A surface built largely of loops presents a binder with a mixed chemical problem: exposed nonpolar side chains need covering, while the backbone amides and carbonyls between them need hydrogen-bond partners if water is displaced. The site considered here, on a bacterial anaerobic ribonucleoside-triphosphate reductase-activating protein, combines such loops with a strand that is open to backbone pairing. Nothing below rests on binding measurements; structures and effects alike are predictions.

The target has the sequence: MNYCGIKKTDIANGLGVRVSLFVSGCRNHCPGCFQPETWDFDFGEPFTRDTEKEIMKALRPFWIQGLSILGGEPMEPENQKALLPFLKRVRRELPDKDVWLYTGYRLEDIAESPLLHYVDVLVDGPFVEAEKDAGLPFRGSRNQRIIQL

The starting design, a 72-residue minibinder, is: KYKILEFPGDRPEIAARTLIKVYEKVKDDEKLRKKFREILRDNRDILIELFPKITNPEIKKQIGELIKLLKQ

Predicted starting complex, target first:
Amino acid sequence: MNYCGIKKTDIANGLGVRVSLFVSGCRNHCPGCFQPETWDFDFGEPFTRDTEKEIMKALRPFWIQGLSILGGEPMEPENQKALLPFLKRVRRELPDKDVWLYTGYRLEDIAESPLLHYVDVLVDGPFVEAEKDAGLPFRGSRNQRIIQL
Amino acid sequence: KYKILEFPGDRPEIAARTLIKVYEKVKDDEKLRKKFREILRDNRDILIELFPKITNPEIKKQIGELIKLLKQ
């Protein structure tokens, strides 16, 4: 898996101050996508054990509420495979930090994924330009849902 | 099952409330206040965009005082 960004004090992609991981790779190709370069699975840098250590360190301060996972599409099979052991580690080592995950898929289509056992809040649904609303907290378009798992 | 979450307020107000809450936890420790200034700096562009859109006068006043910390 590759990633294309890490924000260590993000206030835009989940409740509280967060560490946000932006994964690469997406097959959704939503019209009006803000970040079409993230569609490429080879975009950005390799997600390694050193990347995991950097994120875990950034999560430790008490003012960090949790981890957000977004970017391209975290629920792409390749990305789920890499994220599963990482999210198990986050839950084991940092049980007081929540996990938010953003996906262009709908929960009904991905409900069987083992990855969701390690996610506290799912923001689901594709970006739909006709329903875009820049004032919405934590969503790009009105069709998307914020789901407590 | 699952629960659909709704948040009171819009994007500008929620972002401001987040930073206000963090500041209340760190304001009495000099080292932590320095870290808070770094958080503000890292979010400077978002704060410039969101500040004019905040309509709650108490929230706007509070976040306005915190933004002044960027000059220190």
């Amino acid at each position: 898996m590759n990633y294309c960004g890490i924000k260590k004090t993000d206030i835009a992609n989940g409740l509280g101050v967060r560490v946000s991981l932006f994964v690469s790779g997406c097959r959704n190709h939503c019209p009006g996508c803000f970040q079409p370069e993230t569609w490429d699975f080879d975009f950005g840098e390799p997600f390694t054990r050193d990347t995991e250590k950097e994120i875990m360190k950034a999560l430790r301060p008490f003012w960090i509420q949790g981890l957000s996972i977004l970017g391209g599409e975290p629920m792409e099979p390749e990305n789920q495979k890499a994220l599963l052991p990482f999210l198990k580690r986050v839950r084991r080592e940092l049980p007081d930090k929540d996990v938010w995950l953003y996906t262009g898929y709908r929960l009904e289509d991905i409900a069987e994924s083992p990855l969701l056992h390690y996610v506290d809040v799912l923001v689901d649904g594709p970006f739909v330009e006709a329903e875009k609303d820049a004032g919405l907290p934590f969503r790009g378009s009105r069709n998307q849902r914020i789901i407590q798992l | 099952k699952y629960k659909i979450l709704e948040f009171p307020g819009d994007r500008p107000e929620i972002a401001a409330r987040t930073l206000i809450k963090v500041y209340e936890k760190v304001k009495d420790d000099e080292k932590l206040r320095k870290k808070f200034r770094e958080i503000l700096r890292d979010n400077r562009d978002i704060l410039i965009e969101l500040f004019p859109k905040i309509t709650n006068p108490e929230i706007k006043k509070q976040i306005g005082e915190l933004i002044k910390l960027l000059k220190q």

The binder's N-terminal loop runs along the target strand at Ile146 and Gln148. Its first helix crosses the target loop around Gly135 and Phe138 and extends to Phe62 and Trp63, while its second helix meets target Trp63, Thr9 and Ile11. Each candidate adds mutations to the template, the best design so far, and is compared with it. Mutations always refer to the binder.

The first candidate carries Lys1Gln/Lys3Tyr/Phe7Tyr/Ile39Val, and predicted affinity falls sharply. In the binder loop, Gln1 only grazes the target and Tyr3 keeps its backbone bond to target Gln148. Tyr7 meets the same target residues as phenylalanine (Leu15, Trp100, Phe138 and Ile146), but brings a hydroxyl into nonpolar surroundings, which may be costly. In the second helix, the shorter Val39 loses target Trp63.

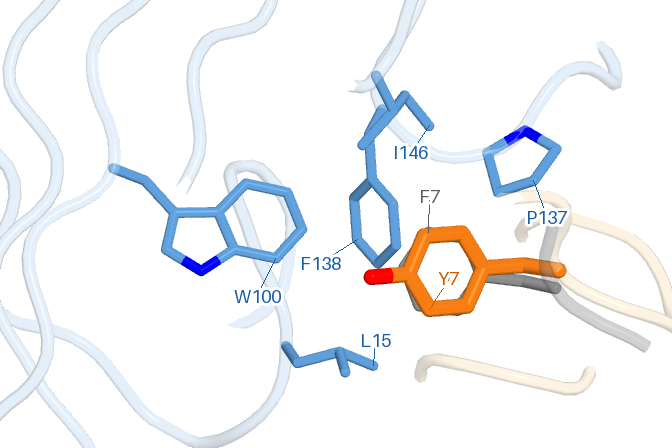
Phe7Tyr is shown with the old side chain in gray, the new in orange, and target Leu15, Trp100, Pro137, Phe138 and Ile146 in blue. Each close-up shows one of several predicted models, with close polar atoms joined by dashes; a bond that most other predictions lack is treated as absent in the text.

With Leu5Ile/Arg11Tyr/Thr18Gln, predicted affinity drops steeply. Ile5 in the loop preserves the backbone pairing but no longer reaches target Val121. In the first helix, Tyr11 trades arginine's hydrogen bond to the target Ala134 backbone for one to target Ile11, and Gln18 bonds to target Gly16 while releasing Val17. The new polar contacts apparently do not make up for the altered fit.

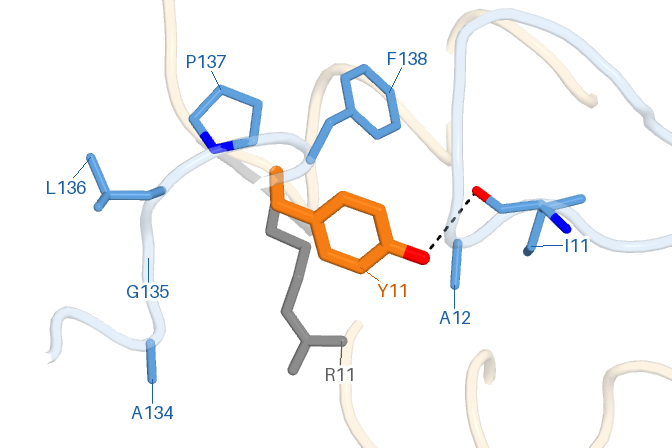
Arg11Tyr is shown with target Ile11, Ala12 and the loop from Ala134 to Phe138.

Leu5Ser/Ile14Val/Ile39Leu lowers predicted affinity. Ser5 hydrogen-bonds to target Gln148 but gives up leucine's packing against Val121, Ile146 and Gln148, probably a poor exchange on a largely nonpolar patch. Val14, in the first helix, retains target Pro137 and Phe138, and Leu39 shifts from target Trp63 to Val17.

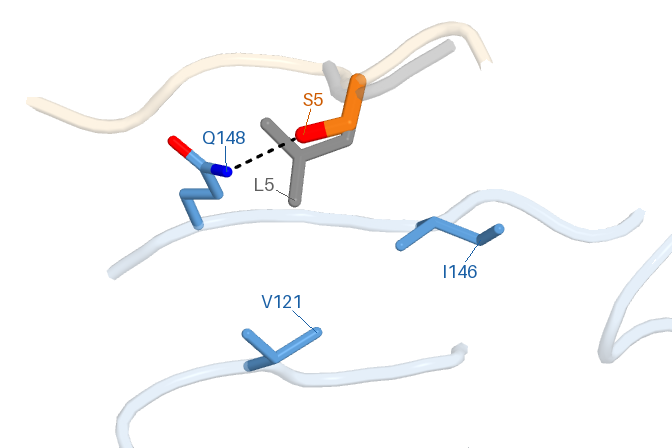
Leu5Ser is shown with target Val121, Ile146 and Gln148.

For Arg11Lys/Leu19Arg/Val22Ala/Asp42Glu, the fall in predicted affinity is large. No reliable binding arrangement emerges, so the new contacts cannot be described. In the template, Leu19 and Val22 of the first helix cover target Ile11 and Trp63, while Arg11 and the second helix's Asp42 bond to target Ala134 and Thr9. Replacing those nonpolar residues with a charge and a methyl group may be disruptive.

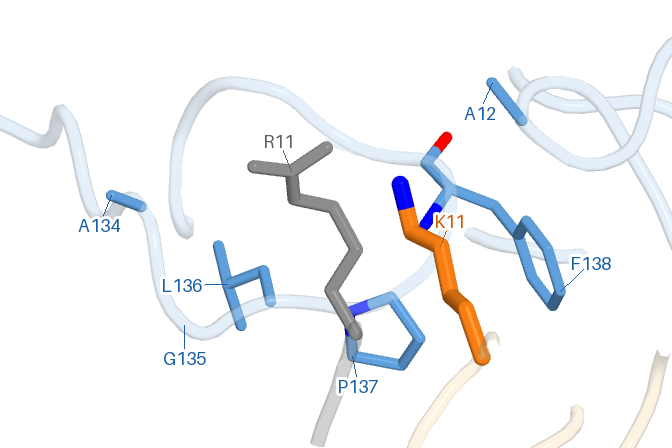
The Arg11Lys position is shown with target Ala12 and Ala134 to Phe138.

Ile4Leu/Phe7Leu/Lys25Arg raises predicted affinity. Leu7 leaves target Trp100 and Ile146 and settles against Leu15, Pro137 and Phe138; binder Leu5 now reaches Trp100, and binder Tyr2 gains a hydrogen bond to target Arg145. Leu4 keeps target Arg145 but loses Ile147, and Arg25, in the first helix, rests on target Phe62 as lysine did. The smaller residue at position 7 may let the loop seat better, although no mutation is isolated. This candidate becomes the template.

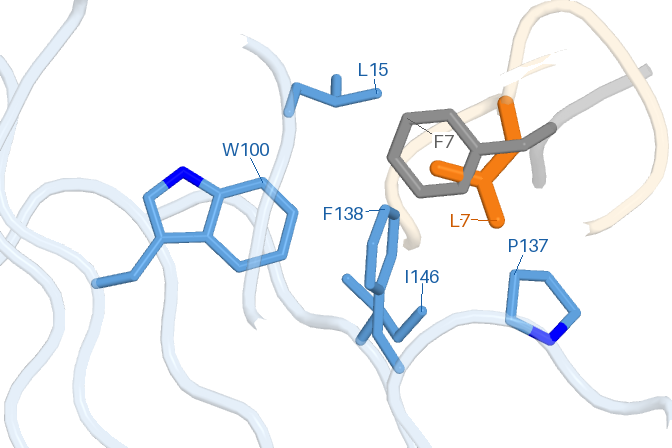
Phe7Leu is shown with target Leu15, Trp100, Pro137, Phe138 and Ile146.

When Tyr2Lys/Ile39Gln/Ile46Val is introduced, predicted affinity falls a long way. The loop's Tyr2 had covered target Leu107 and Ile147 besides bonding to Arg145; lysine meets only Leu149. In the second helix, Gln39 adds a hydrogen bond to target Trp63, and Val46 keeps target Ile11 but loses Ala12. Removal of a ring that serves both nonpolar and polar partners is a plausible cause.

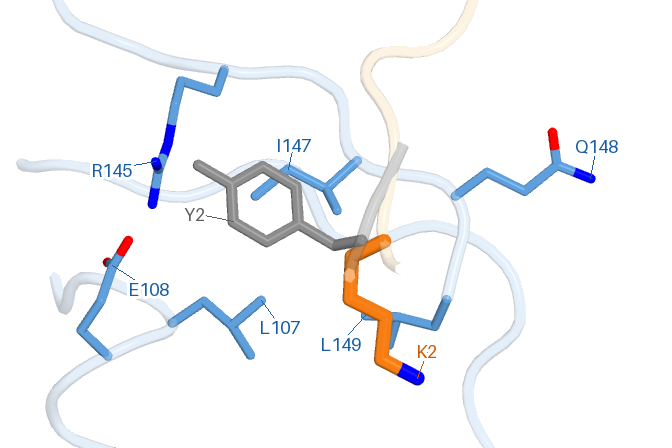
Tyr2Lys is shown with target Leu107, Arg145, Ile147 and Leu149.

Under Lys1Ser/Pro12Tyr/Ile14Val/Ala15Met, predicted affinity rises. In the first helix, Met15 lies against target Ile11 and Ala12, where alanine hardly reached, and Tyr12 bonds to the target Ala134 backbone, where proline had no lasting contact. Val14 keeps target Phe138 but loses Pro137, and Ser1 remains unengaged. Filling unused space with a flexible nonpolar chain may contribute, but the credit belongs to the set. All four mutations join the template.

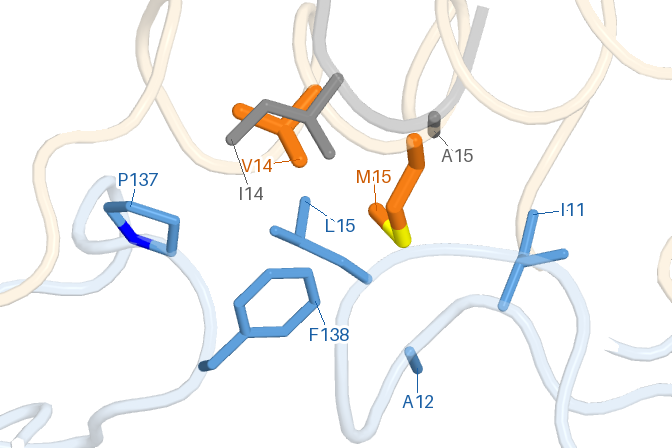
Ile14Val and Ala15Met are shown with target Ile11, Ala12, Leu15, Pro137 and Phe138.

The next candidate, Asp10Ser/Arg11Ile/Met15Arg/Ile46Glu, shows a fall in predicted affinity. Position 10, in the loop, stays peripheral, and binder Ile11 spreads over target Gly135 to Phe138. However, Arg15 places a charge against target Ile11 and Ala12, and Glu46 all but leaves that isoleucine. Charged groups probably suit this nonpolar spot poorly. The hydrogen bonds from binder Tyr2 and Tyr12 also disappear.

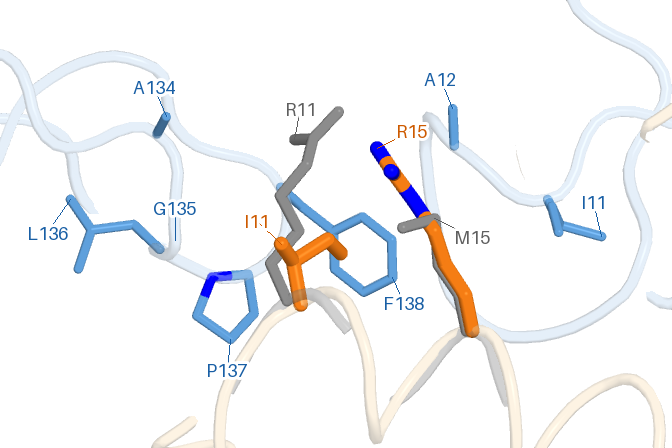
Arg11Ile and Met15Arg are shown with target Ile11, Ala12 and Ala134 to Phe138.

Leu5Val/Arg11Lys/Thr18Val/Arg25Lys brings predicted affinity down. Lys11 bonds to the target Ala134 backbone and Lys25 stays on target Phe62, but the shorter Val5 loses target Trp100 and Val18 loses target Val17. Both binder tyrosines at positions 2 and 12 again lose their hydrogen bonds. Even conservative substitutions seem able to loosen the fit.

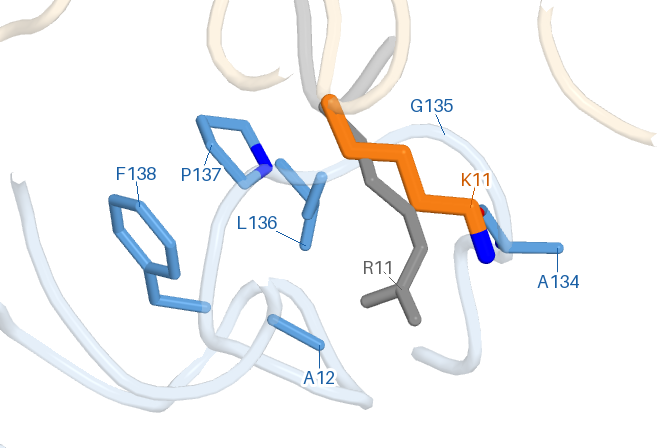
Arg11Lys is shown with target Ala12 and Ala134 to Phe138.

After Tyr2Leu/Arg11Glu/Arg25Met/Ile39Phe, predicted affinity is far lower. Leu2 loses target Leu107 and cannot hydrogen-bond to Arg145. Glu11 touches only target Pro137, losing the backbone bond to Gly135; a carboxylate is perhaps ill suited to the carbonyls of this loop. Met25 adds target Trp63, whereas Phe39 loses it.

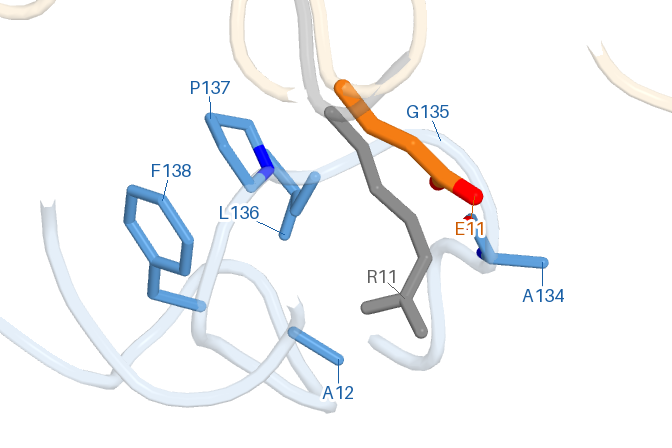
Arg11Glu is shown with target Ala134, Gly135, Pro137 and Phe138.

Leu5Phe/Arg25Leu/Asn43Met causes a large decline in predicted affinity. Phe5 adds target Val121 and Gln148 to its contacts, and Leu25 remains on target Phe62. In the second helix, Met43 lies against target Thr9 and Ile11 but cannot reproduce asparagine's hydrogen bond to the Thr9 backbone, and binder Asp42 loses its bond to Thr9 too. Extra packing may be unable to replace this polar anchoring.

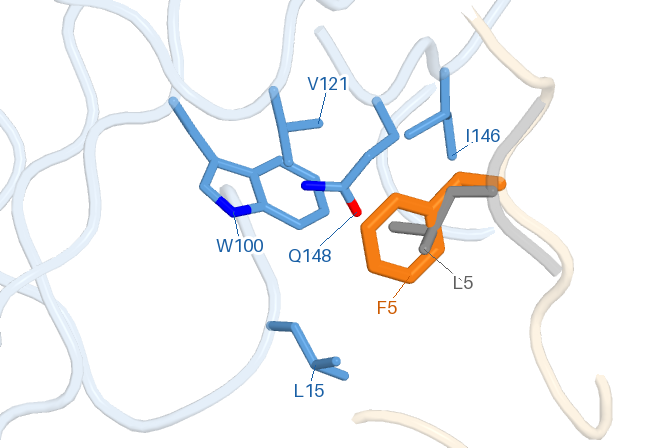
Leu5Phe is shown with target Trp100, Val121, Ile146 and Gln148.

With Asp10Lys/Leu19Asp/Arg25Lys, predicted affinity falls markedly. Lys10 stays at the margin and Lys25 keeps target Phe62, but Asp19 nearly abandons target Ile11, which leucine had covered. A short, charged side chain is a poor partner for isoleucine, making this a likely contributor. Binder Tyr2 and Tyr12 also lose their hydrogen bonds.

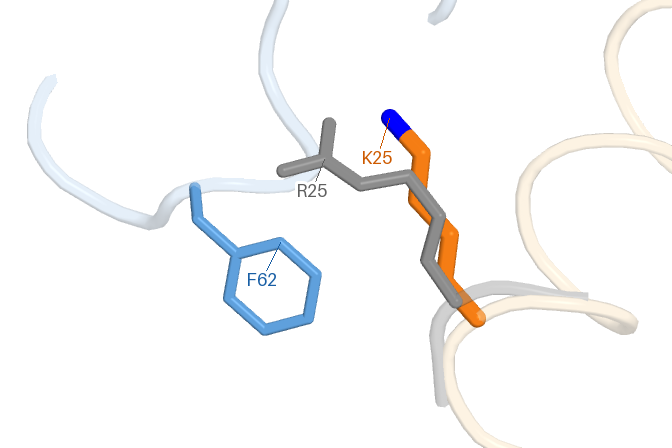
Arg25Lys is shown with target Phe62.

Lys3Ala/Leu7Ile/Ile39Leu leaves predicted affinity about the same. Ala3 keeps the bond to target Gln148, which needs only backbone atoms, and Ile7 meets the same target residues as leucine. Leu39 again trades target Trp63 for Val17. The Tyr12 hydrogen bond is lost here as well, suggesting that its absence alone does not explain the declines elsewhere. The template is retained.

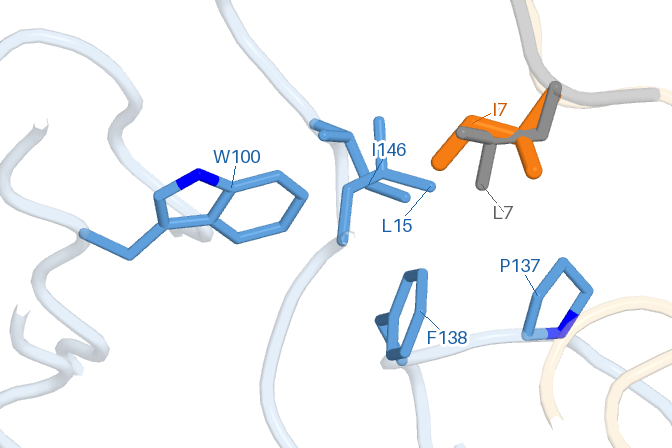
Leu7Ile is shown with target Leu15, Pro137 and Phe138.

For Leu5Tyr/Gly9Leu/Ile39Leu/Ile46Trp, predicted affinity goes down. Tyr5 reaches target Leu15, Val121 and Gln148 but loses Trp100, and Trp46 moves from target Ile11 to Ala12. Leu9, in the loop, scarcely meets target Pro137, as was true of glycine. Since Leu39 makes the same shift as in the preceding, neutral candidate, the added bulk at the other positions is the likelier burden.

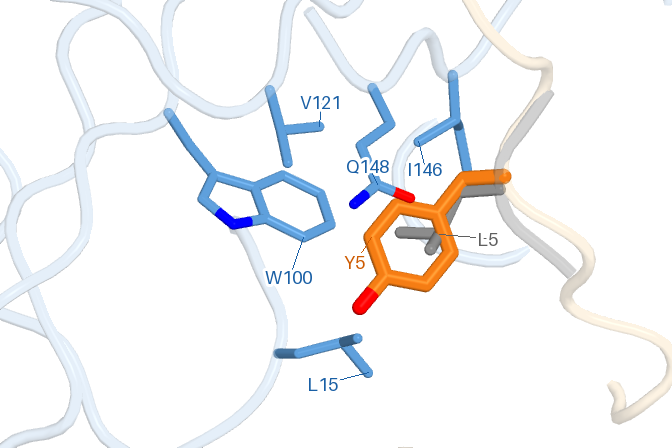
Leu5Tyr is shown with target Leu15, Trp100, Val121, Ile146 and Gln148.

Asp10Arg/Leu32Lys/Ile39Val reduces predicted affinity. Arg10 gains a salt bridge to target Asp133, and Val39 this time holds both target Thr9 and Trp63. Lys32, in the second helix, keeps target Phe62 but loses Trp63. An exposed salt bridge often contributes little and may not offset reduced cover of the aromatic ring.

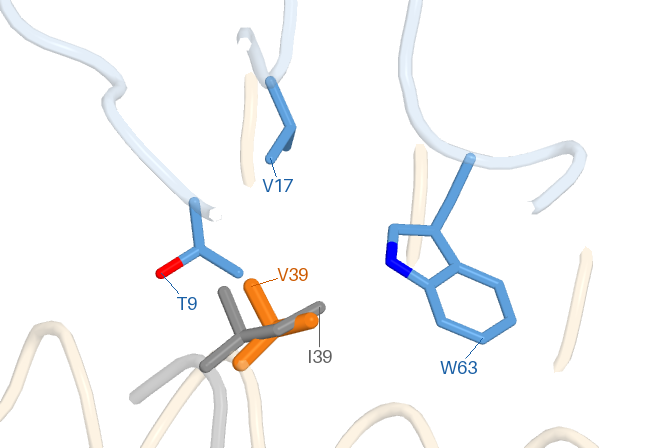
Ile39Val is shown with target Thr9, Val17 and Trp63.

The combination Leu4Ile/Arg11Leu/Asn43Tyr sends predicted affinity sharply lower. Ile4 only brushes the target strand, and binder Leu5 slips off target Trp100. Leu11 keeps the backbone bond to target Gly135 but packs against Pro137 and Phe138 instead, while Tyr43 bonds to the backbone of target Thr9 and Ile11. The hydrogen bonds of Tyr2 and Tyr12 vanish, but the contacts do not readily account for so large a fall.

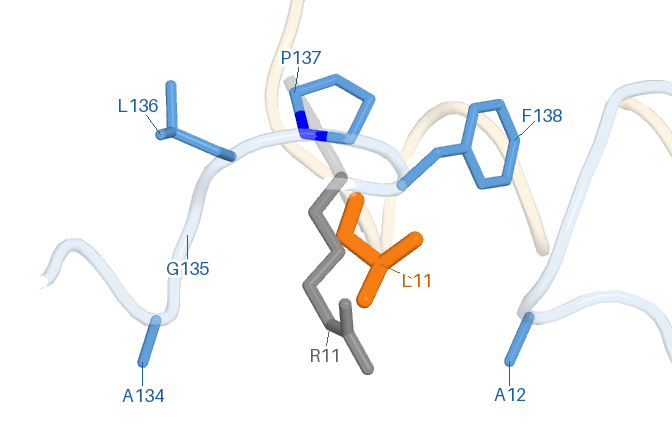
Arg11Leu is shown with target Gly135, Pro137 and Phe138.

On introducing Leu4Tyr/Gly9Pro/Leu32Gln/Ile46Val, predicted affinity declines. Tyr4 adds target Ile147 to its contact with Arg145, Pro9 remains marginal, and Val46 still touches target Ile11. Gln32, like lysine before it, loses target Trp63, consistent with a preference for a nonpolar residue there. Proline may also restrict the binder loop, and the Tyr2 and Tyr12 bonds are absent.

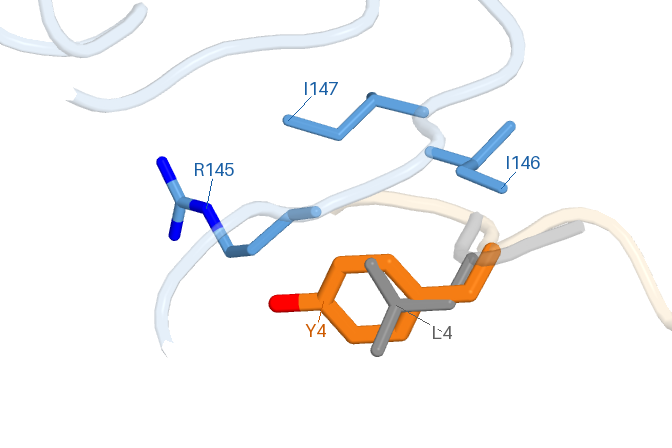
Leu4Tyr is shown with target Arg145, Ile146 and Ile147.

Leu5Ala/Leu7Asn/Val26Ala/Ile39Thr produces a steep fall in predicted affinity. Ala5 keeps the backbone pairing but loses target Trp100, and Asn7 has no stable contact where leucine met target Leu15, Pro137 and Phe138. Ala26, in the first helix, releases target Phe62, and Thr39 releases Trp63. Stripping nonpolar surface from both ends of the interface probably explains the result.

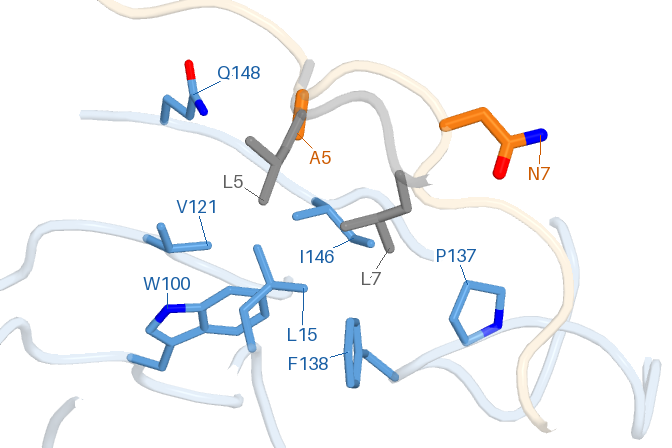
Leu5Ala and Leu7Asn are shown with target Leu15, Trp100, Pro137, Phe138 and Ile146.

The best design overall is therefore the seventh candidate, which carries Lys1Ser/Ile4Leu/Phe7Leu/Pro12Tyr/Ile14Val/Ala15Met/Lys25Arg relative to the start. Its predicted affinity exceeds that of the starting design, and its interface is modelled with confidence.

Its sequence is: SYKLLELPGDRYEVMARTLIKVYERVKDDEKLRKKFREILRDNRDILIELFPKITNPEIKKQIGELIKLLKQ

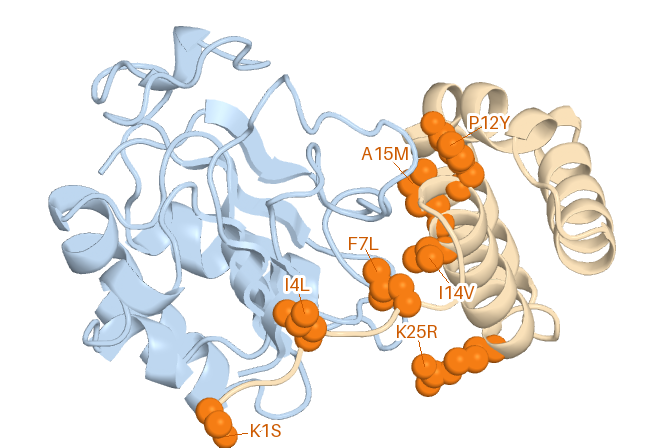
The whole final complex is shown with the target in pale blue, the binder in pale orange, and side chains that differ from the start as orange spheres.

Because mutations always came in groups, preferences at single positions remain inferences. The predictions favor a binder loop that pairs with the backbone of target Ile146 and Gln148, with tyrosine at position 2 over target Leu107 and Ile147, leucine at positions 4 and 5, and leucine or isoleucine at position 7 against target Leu15, Pro137 and Phe138. In the first helix they favor arginine at position 11 beside target Gly135, possibly helped by Tyr12, and threonine at position 18 against target Gly16 and Val17.

Target Ile11 appears to want nonpolar cover from binder Met15, Leu19 and Ile46. Target Phe62 and Trp63 are served by binder Arg25, Val26, Leu32 and Ile39, with leucine apparently tolerated at position 39, while target Thr9 suits the short hydrogen-bonding residues Asp42 and Asn43. The predictions argue against putting charges on the Ile11 patch, shrinking or enlarging Leu5, making positions 7 or 32 polar, and giving up close nonpolar packing for an isolated hydrogen bond or salt bridge.